# Mutating a nanobody against Sll1863

The target was the Sll1863 protein from Cyanophyceae.

Target sequence: MSNPTTMSAQEKEAYKEKVKAKIDQLNAHIDQMSAEAREKTADANINYQRTMKELQAQRDALMGKWQDLQQSGEAAWDELQAGLEKSWSELANTFEQIKKQF

Starting nanobody sequence: EVQLLESGGGEVQPGGSLRLSCAASGFTVGNNRMSWYRQAPGKQREWVSTIFAFDTPYYAESVKGRFTISRDNAKNTLYLQMSSLRAEDTAVYYCAKNTYGGDPTLPSSVDYWGQGTLVTVKP

Predicted starting complex, target first:
């Protein structure tokens, strides 16, 4: 049985660099959205604030999976990579929902 | 509903190039694992390339250095740039969206398949 996602050490480091760049961009964007949420009126803000709390919780979960991947050994890499990518997809969907609703 | 529509196949001389496109709807290409597979007549469908989230590409040894997987998130489109084509590259090429759990080189990891586009490299 071959493992076609067996990345070399160099490929894993390149992947981590791309993840870090995307995470830095995400964090900057979430910080901007959080600042904008503070400027909204109380009534219009209730659903936006609830959705922003969900987004921040998903960001925290992503950061945990990112930390786990950075510390992973060879045997755990594939599962940790899959989990990180699933968490990213969920976060991106929540972000798009916010953009459409607000 | 999820749809994957491949295009760009055709006939080409050995050593030639083609670019395949896969227009996606119903999900965001950039947030998902996306792959290309191919199937020659009478053979099993085989893995060609996967692009992971965060735009990290991975290739089968038989195509490494000759094929490039990419995507354009603004157009929600996956690409496969093929160069230095050989007769053994003749196949129907399929775009696919993969699950997050599992080995993307196995067809069992595929959530959704495209309809396929034929690439023929003349002998």
């Amino acid at each position: 049985m071959s493992n076609p996602t067996t990345m070399s050490a160099q490929e894993k480091e390149a992947y981590k660099e791309k993840v870090k760049a995307k995470i830095d961009q995400l964090n900057a964007h979430i910080d901007q959205m959080s600042a904008e949420a503070r400027e909204k009126t109380a009534d219009a803000n209730i659903n936006y604030q609830r959705t922003m709390k969900e987004l921040q919780a998903q960001r925290d979960a992503l950061m945990g999976k990112w930390q786990d991947l950075q510390q992973s050994g060879e045997a755990a890499w594939d599962e940790l990579q899959a989990g990180l990518e699933k968490s990213w997809s969920e976060l991106a969907n929540t972000f798009e929902q916010i953009k459409k609703q607000f | 509903e999820v749809q994957l529509l491949e295009s760009g196949g055709g006939e080409v001389q050995p050593g030639g190039s083609l670019r395949l496109s896969c227009a996606a709807s119903g999900f965001t290409v950039g947030n998902n694992r996306m792959s290309w597979y191919r199937q020659a007549p009478g053979k099993q469908r085989e893995w060609v390339s996967t692009i992971f989230a965060f735009d990290t590409p991975y290739y089968a040894e038989s195509v490494k250095g000759r094929f490039t997987i990419s995507r354009d998130n603004a157009k929600n489109t996956l690409y496969l740039q093929m160069s230095s084509l050989r007769a053994e590259d003749t196949a129907v090429y399929y775009c696919a969206k993969n699950t997050y759990g599992g080995d993307p080189t196995l067809p069992s990891s595929v959530d959704y398949w495209g309809q396929g586009t034929l690439v023929t490299v003349k002998p």

Every structure here, and every gain, loss or lack of change in binding, was computed rather than measured.

## 1. Position 54

Changing F to S at binder position 54 (numbered sequentially along the chain) seemed to hurt predicted binding. In CDR2, F54 had rested against target Y15, V19, K22, L84, E85 and W88. Small, polar serine probably could not cover this largely hydrophobic patch, though the variant gave no reliable pose.

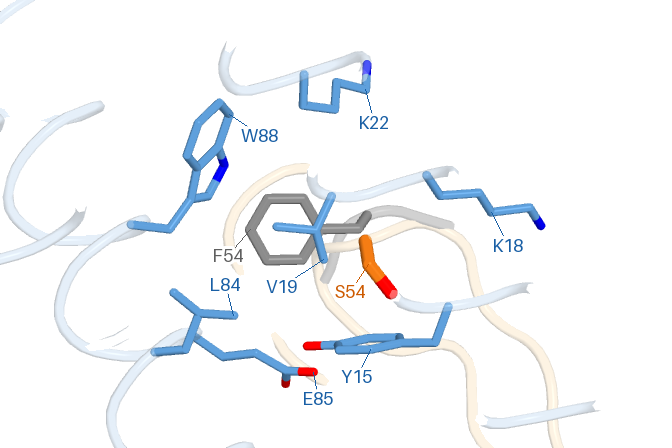
F (gray) to S (orange) at position 54, overlaid on the parent pose, with target Y15, V19 and W88 in blue. Each close-up shows one of several predicted models, with close polar atoms joined by dashes; the text counts only contacts that most of the models share.

## 2. Positions 33 and 52

Basically, R to H at position 33 with F to S at position 52 pushed predicted binding downward. R33 in CDR1 had formed a salt bridge with target E85, while F52 in CDR2 touched target M7 and E85. The variant could not be placed confidently, and either the lost charge or the lost phenyl ring could have been responsible.

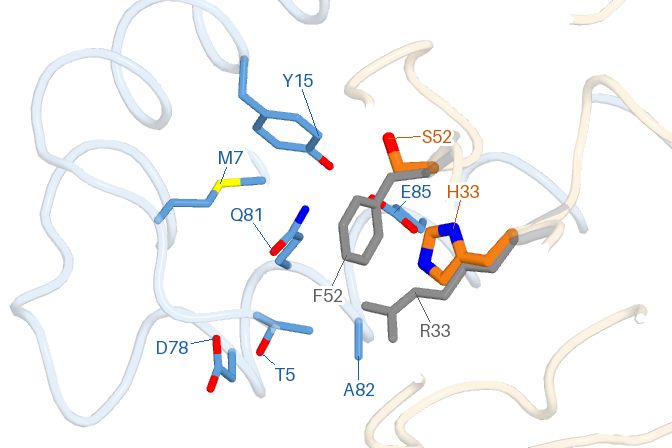
R to H at position 33 and F to S at position 52, overlaid on the parent pose near target M7 and E85.

## 3. Positions 33 and 55

With R to N at position 33 and D to Y at position 55, modelled engagement with the target likely faded. Neutral asparagine could not keep the salt bridge to target E85, and bulky tyrosine may have disturbed the backbone hydrogen bond between binder D55 and target K18. No dependable pose supported either explanation.

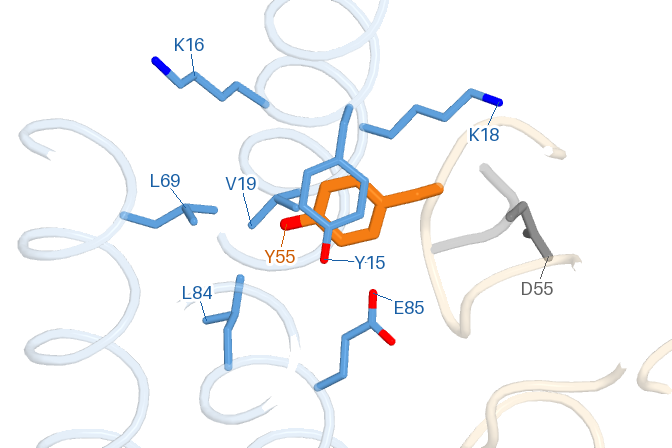
D to Y at position 55, overlaid on the parent pose near target Y15, K18 and V19.

## 4. Position 52

In this model, F to H at position 52 appeared to leave the nanobody worse at binding. Histidine kept a ring but added polarity where F52 had met target M7 and E85. That suggested a preference for nonpolar side chains, although the new pose was uncertain.

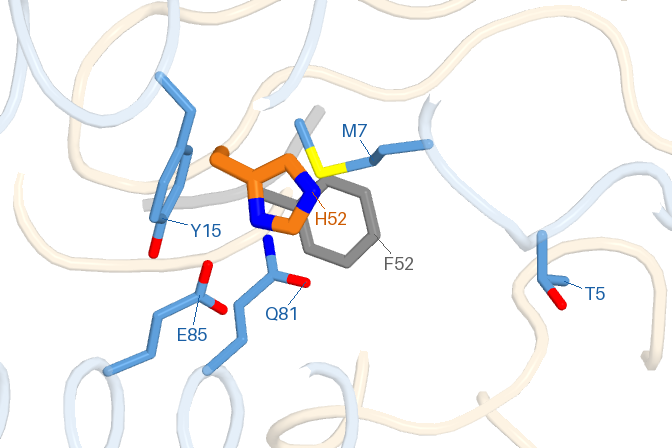
F to H at position 52, with target M7, Y15 and E85.

## 5. Position 53

Let's talk about A to V at position 53. It helped predicted binding. Alanine had touched only target E85, whereas valine also reached target W88, its extra methyl groups plausibly filling space beside the ring. This variant became the parent sequence.

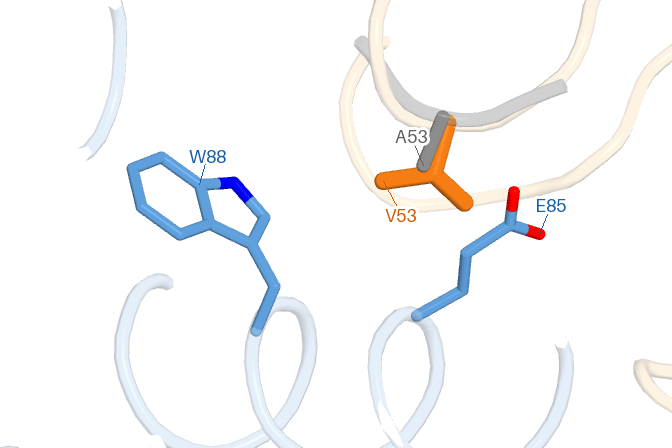
A to V at position 53, with target E85 and W88.

## 6. Positions 33 and 100

When we introduced R to K at position 33 and Y to A at position 100, we saw looser predicted binding. Despite its positive charge, lysine only grazed target E85. In CDR3, alanine still touched target K86 but lacked tyrosine's packing on E85 and hydrogen bond to S89. Either mutation could explain the decline.

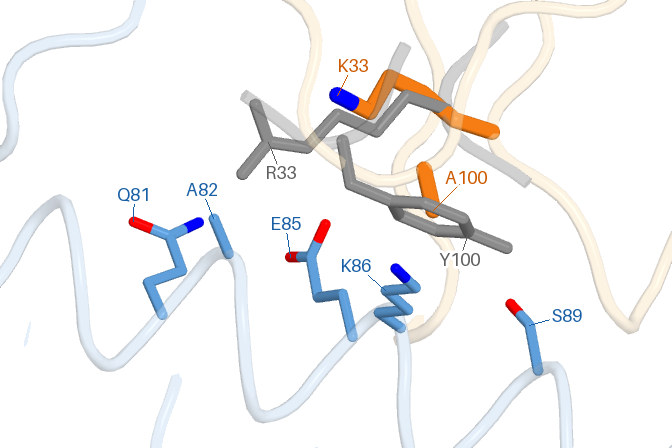
R to K at position 33 and Y to A at position 100, with target E85, K86 and S89.

## 7. Position 31

The N to L change at position 31 seemed to do nothing for predicted binding. This CDR1 residue kept its packing on target S89, adding a backbone hydrogen bond there and a contact with target A92. The extra contacts brought no evident benefit, and the mutation was not kept.

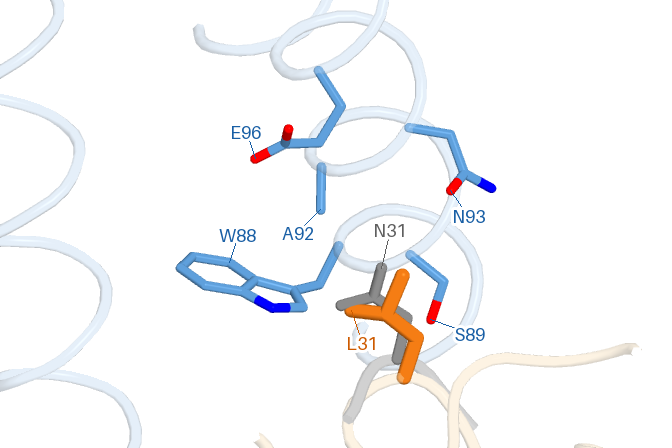
N to L at position 31, with target S89 and A92.

## 8. Positions 31 and 58

Basically, N to I at position 31 with Y to S at position 58 moved predicted binding nowhere. Isoleucine lay against target S89 as asparagine had, while serine gave up tyrosine's contacts with target M7 and E11. Those contacts looked dispensable, unless the mutations offset each other. The parent sequence stood.

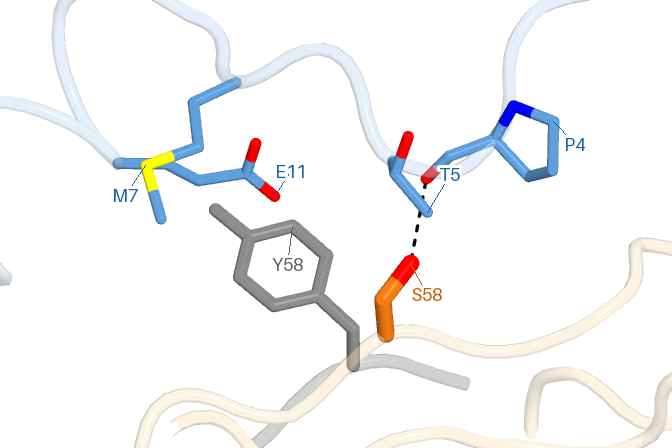
Y to S at position 58, with target M7 and E11.

## 9. Position 54

With F to M at position 54, modelled engagement likely remained steady. Methionine still met target Y15, V19, K22 and W88, though no longer L84 or E85. Unlike serine, it apparently supplied enough hydrophobic bulk. Other contacts shifted too: binder K64 gained a salt bridge to target E11, and binder D55 lost its bond to target K18. The parent sequence kept F54.

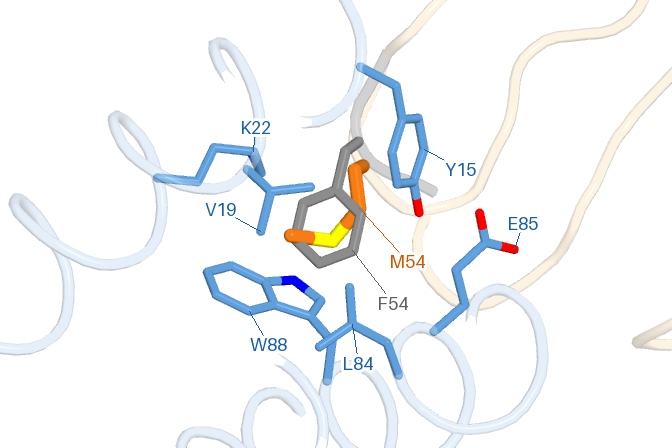
F to M at position 54, with target Y15, V19, K22 and W88.

## 10. Position 33

In this model, R to S at position 33 appeared to leave a poorer binder. Short, uncharged serine hardly reached target E85, and new contacts from binder N31 to target A92 and N93 did not compensate. This single mutation isolated arginine's value, which probably came from its salt bridge.

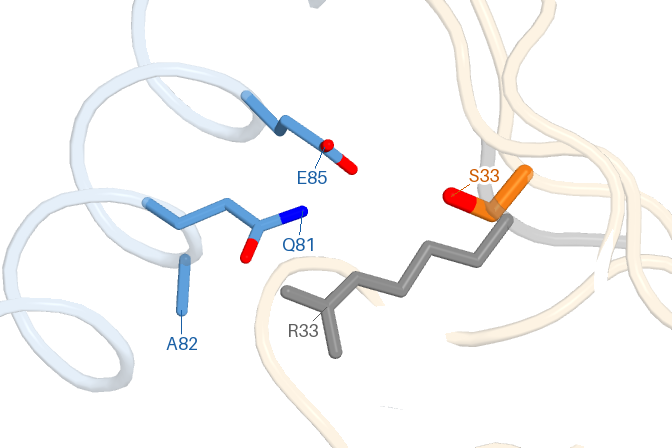
R to S at position 33, with target Q81, A82 and E85.

## 11. Position 33

Next came R to Y at position 33. It hurt predicted binding. In place of the salt bridge, tyrosine hydrogen-bonded to the backbone of target E85 and leaned on S89. The pose shifted, and binder D55 and T56 lost their respective contacts with target K18 and Y15. Bulk seemed a poor substitute for arginine's charged tip.

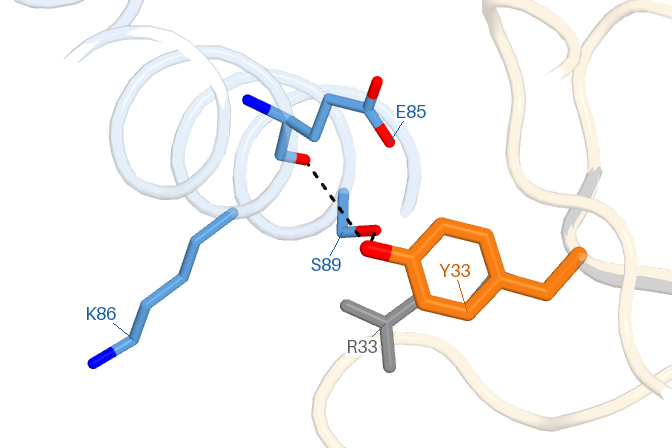
R to Y at position 33, with the parent overlaid on the new pose near target E85, K86 and S89.

## 12. Positions 33 and 103

When we introduced R to E at position 33 and D to N at position 103, we saw far looser predicted binding. No trustworthy pose emerged. Binder D103 had only brushed target N3, so repulsion between the new glutamate and target E85 was the likelier cause, though neither mutation was tested alone.

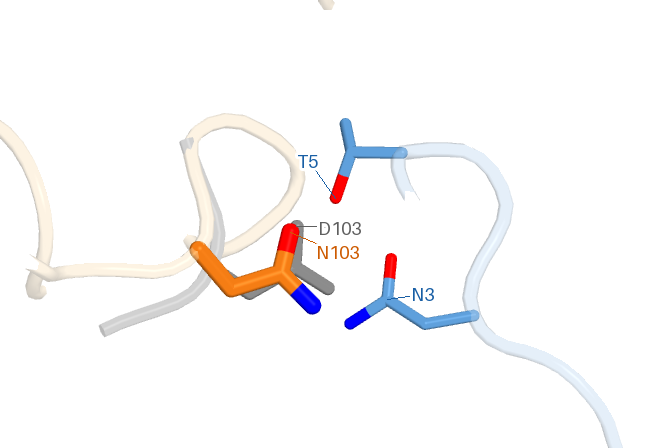
D to N at position 103, overlaid on the parent pose near target N3 and T5.

## 13. Position 56

The T to F change at position 56 seemed to help predicted binding. Threonine had touched only target Y15, but phenylalanine spread across M7, E11, A14, Y15 and K18. Even charged residues offer carbon stems for a ring to cover, and this broader packing presumably outweighed the lost hydrogen bond from binder D55 to target K18. F56 joined V53 in the parent sequence.

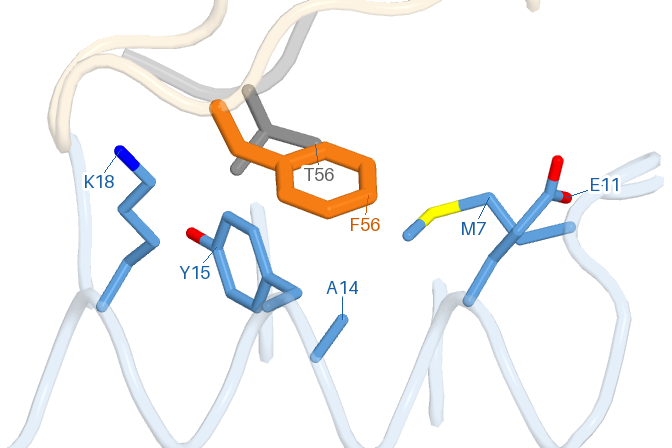
T to F at position 56, with target M7, E11, A14, Y15 and K18.

## 14. Positions 52 and 54

Overall, F to A at position 52 with F to M at position 54 pushed predicted binding neither way. Alanine scarcely reached target Y15, Q81 and E85, where F52 had packed, while methionine covered much of F54's patch. Binder V53 and D55 gained backbone hydrogen bonds, but R33 and D55 lost their salt bridges. The contacts did not readily explain the unchanged outcome, and neither mutation was kept.

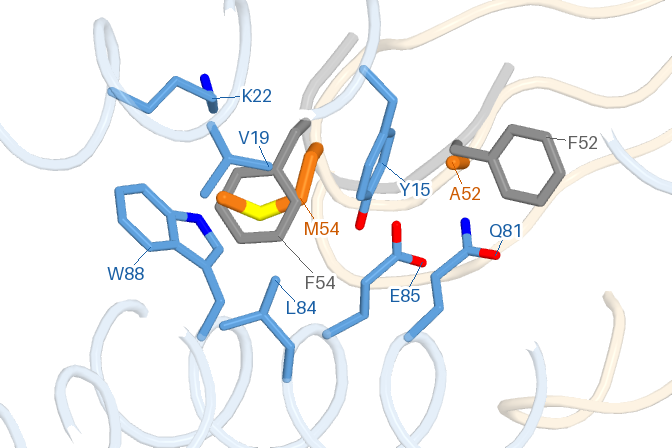
F to A at position 52 and F to M at position 54, with target Y15, Q81, E85 and W88.

## 15. Position 31

With N to T at position 31, computed engagement likely held steady. Threonine preserved the packing and backbone hydrogen bond at target S89 but dropped a hydrogen bond to target N93, apparently at little cost. The parent sequence retained N31.

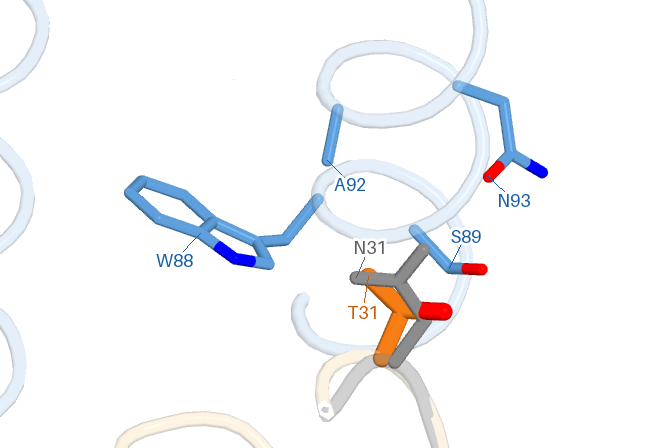
N to T at position 31, with target S89 and N93.

## 16. Positions 58 and 103

In this model, Y to I at position 58 with D to L at position 103 appeared to leave the nanobody better at binding. Tyrosine had hydrogen-bonded to the backbone of target T6 and packed on M7 and E11; isoleucine merely skimmed them. In CDR3, leucine settled against target P4, which aspartate had hardly touched.

Binder R33 and F52 also gained packing on target A82 and M7, respectively, and binder D55 regained its bond to target K18. Nonpolar leucine plausibly suited proline's ring, but neither mutation could be credited alone. Both were kept.

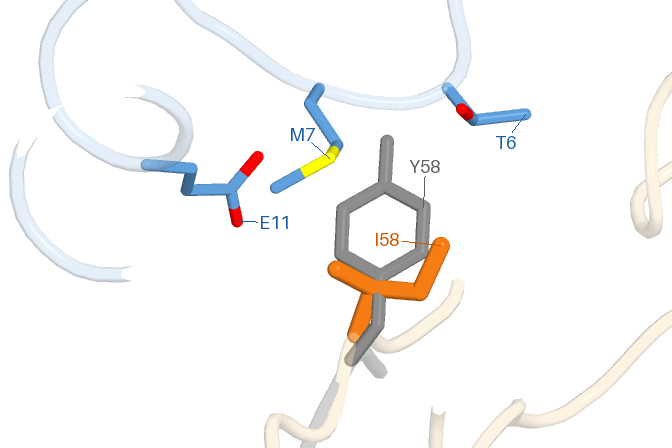
Y to I at position 58, with target T6, M7 and E11.

## What the target favored

The best design ranked far above the start and had a confidently predicted interface. It combined A to V at position 53, T to F at position 56, Y to I at position 58 and D to L at position 103.

Final sequence: EVQLLESGGGEVQPGGSLRLSCAASGFTVGNNRMSWYRQAPGKQREWVSTIFVFDFPIYAESVKGRFTISRDNAKNTLYLQMSSLRAEDTAVYYCAKNTYGGLPTLPSSVDYWGQGTLVTVKP

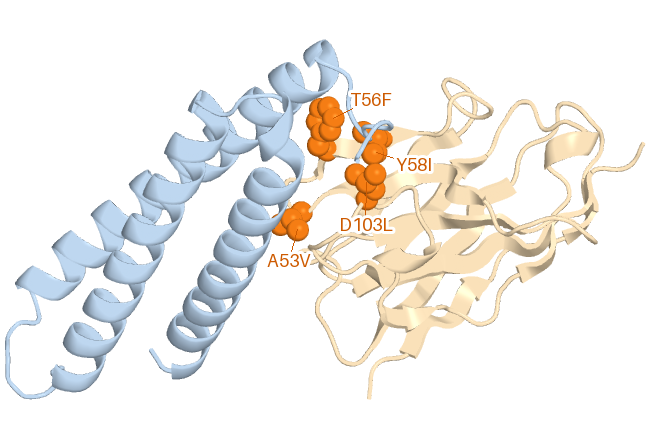
The final complex, with the target pale blue, the binder pale orange and the mutated side chains as orange spheres.

The predictions favored a hydrophobic CDR2 against the target's helices: valine at 53 beside target W88, phenylalanine or methionine at 54 over target V19 and W88, and phenylalanine at 56 across target M7, A14 and Y15. They also favored arginine at binder position 33, facing target E85. Binder Y100 looked worth keeping and I58 with L103 helped, though both lessons came from paired mutations. Position 31 tolerated every replacement tried.

The predictions argued against polar residues at binder positions 52 and 54, although alanine at 52 was tolerated alongside M54. Every variant that replaced binder R33 fared worse, with the steepest drop in the one that put a negative charge there.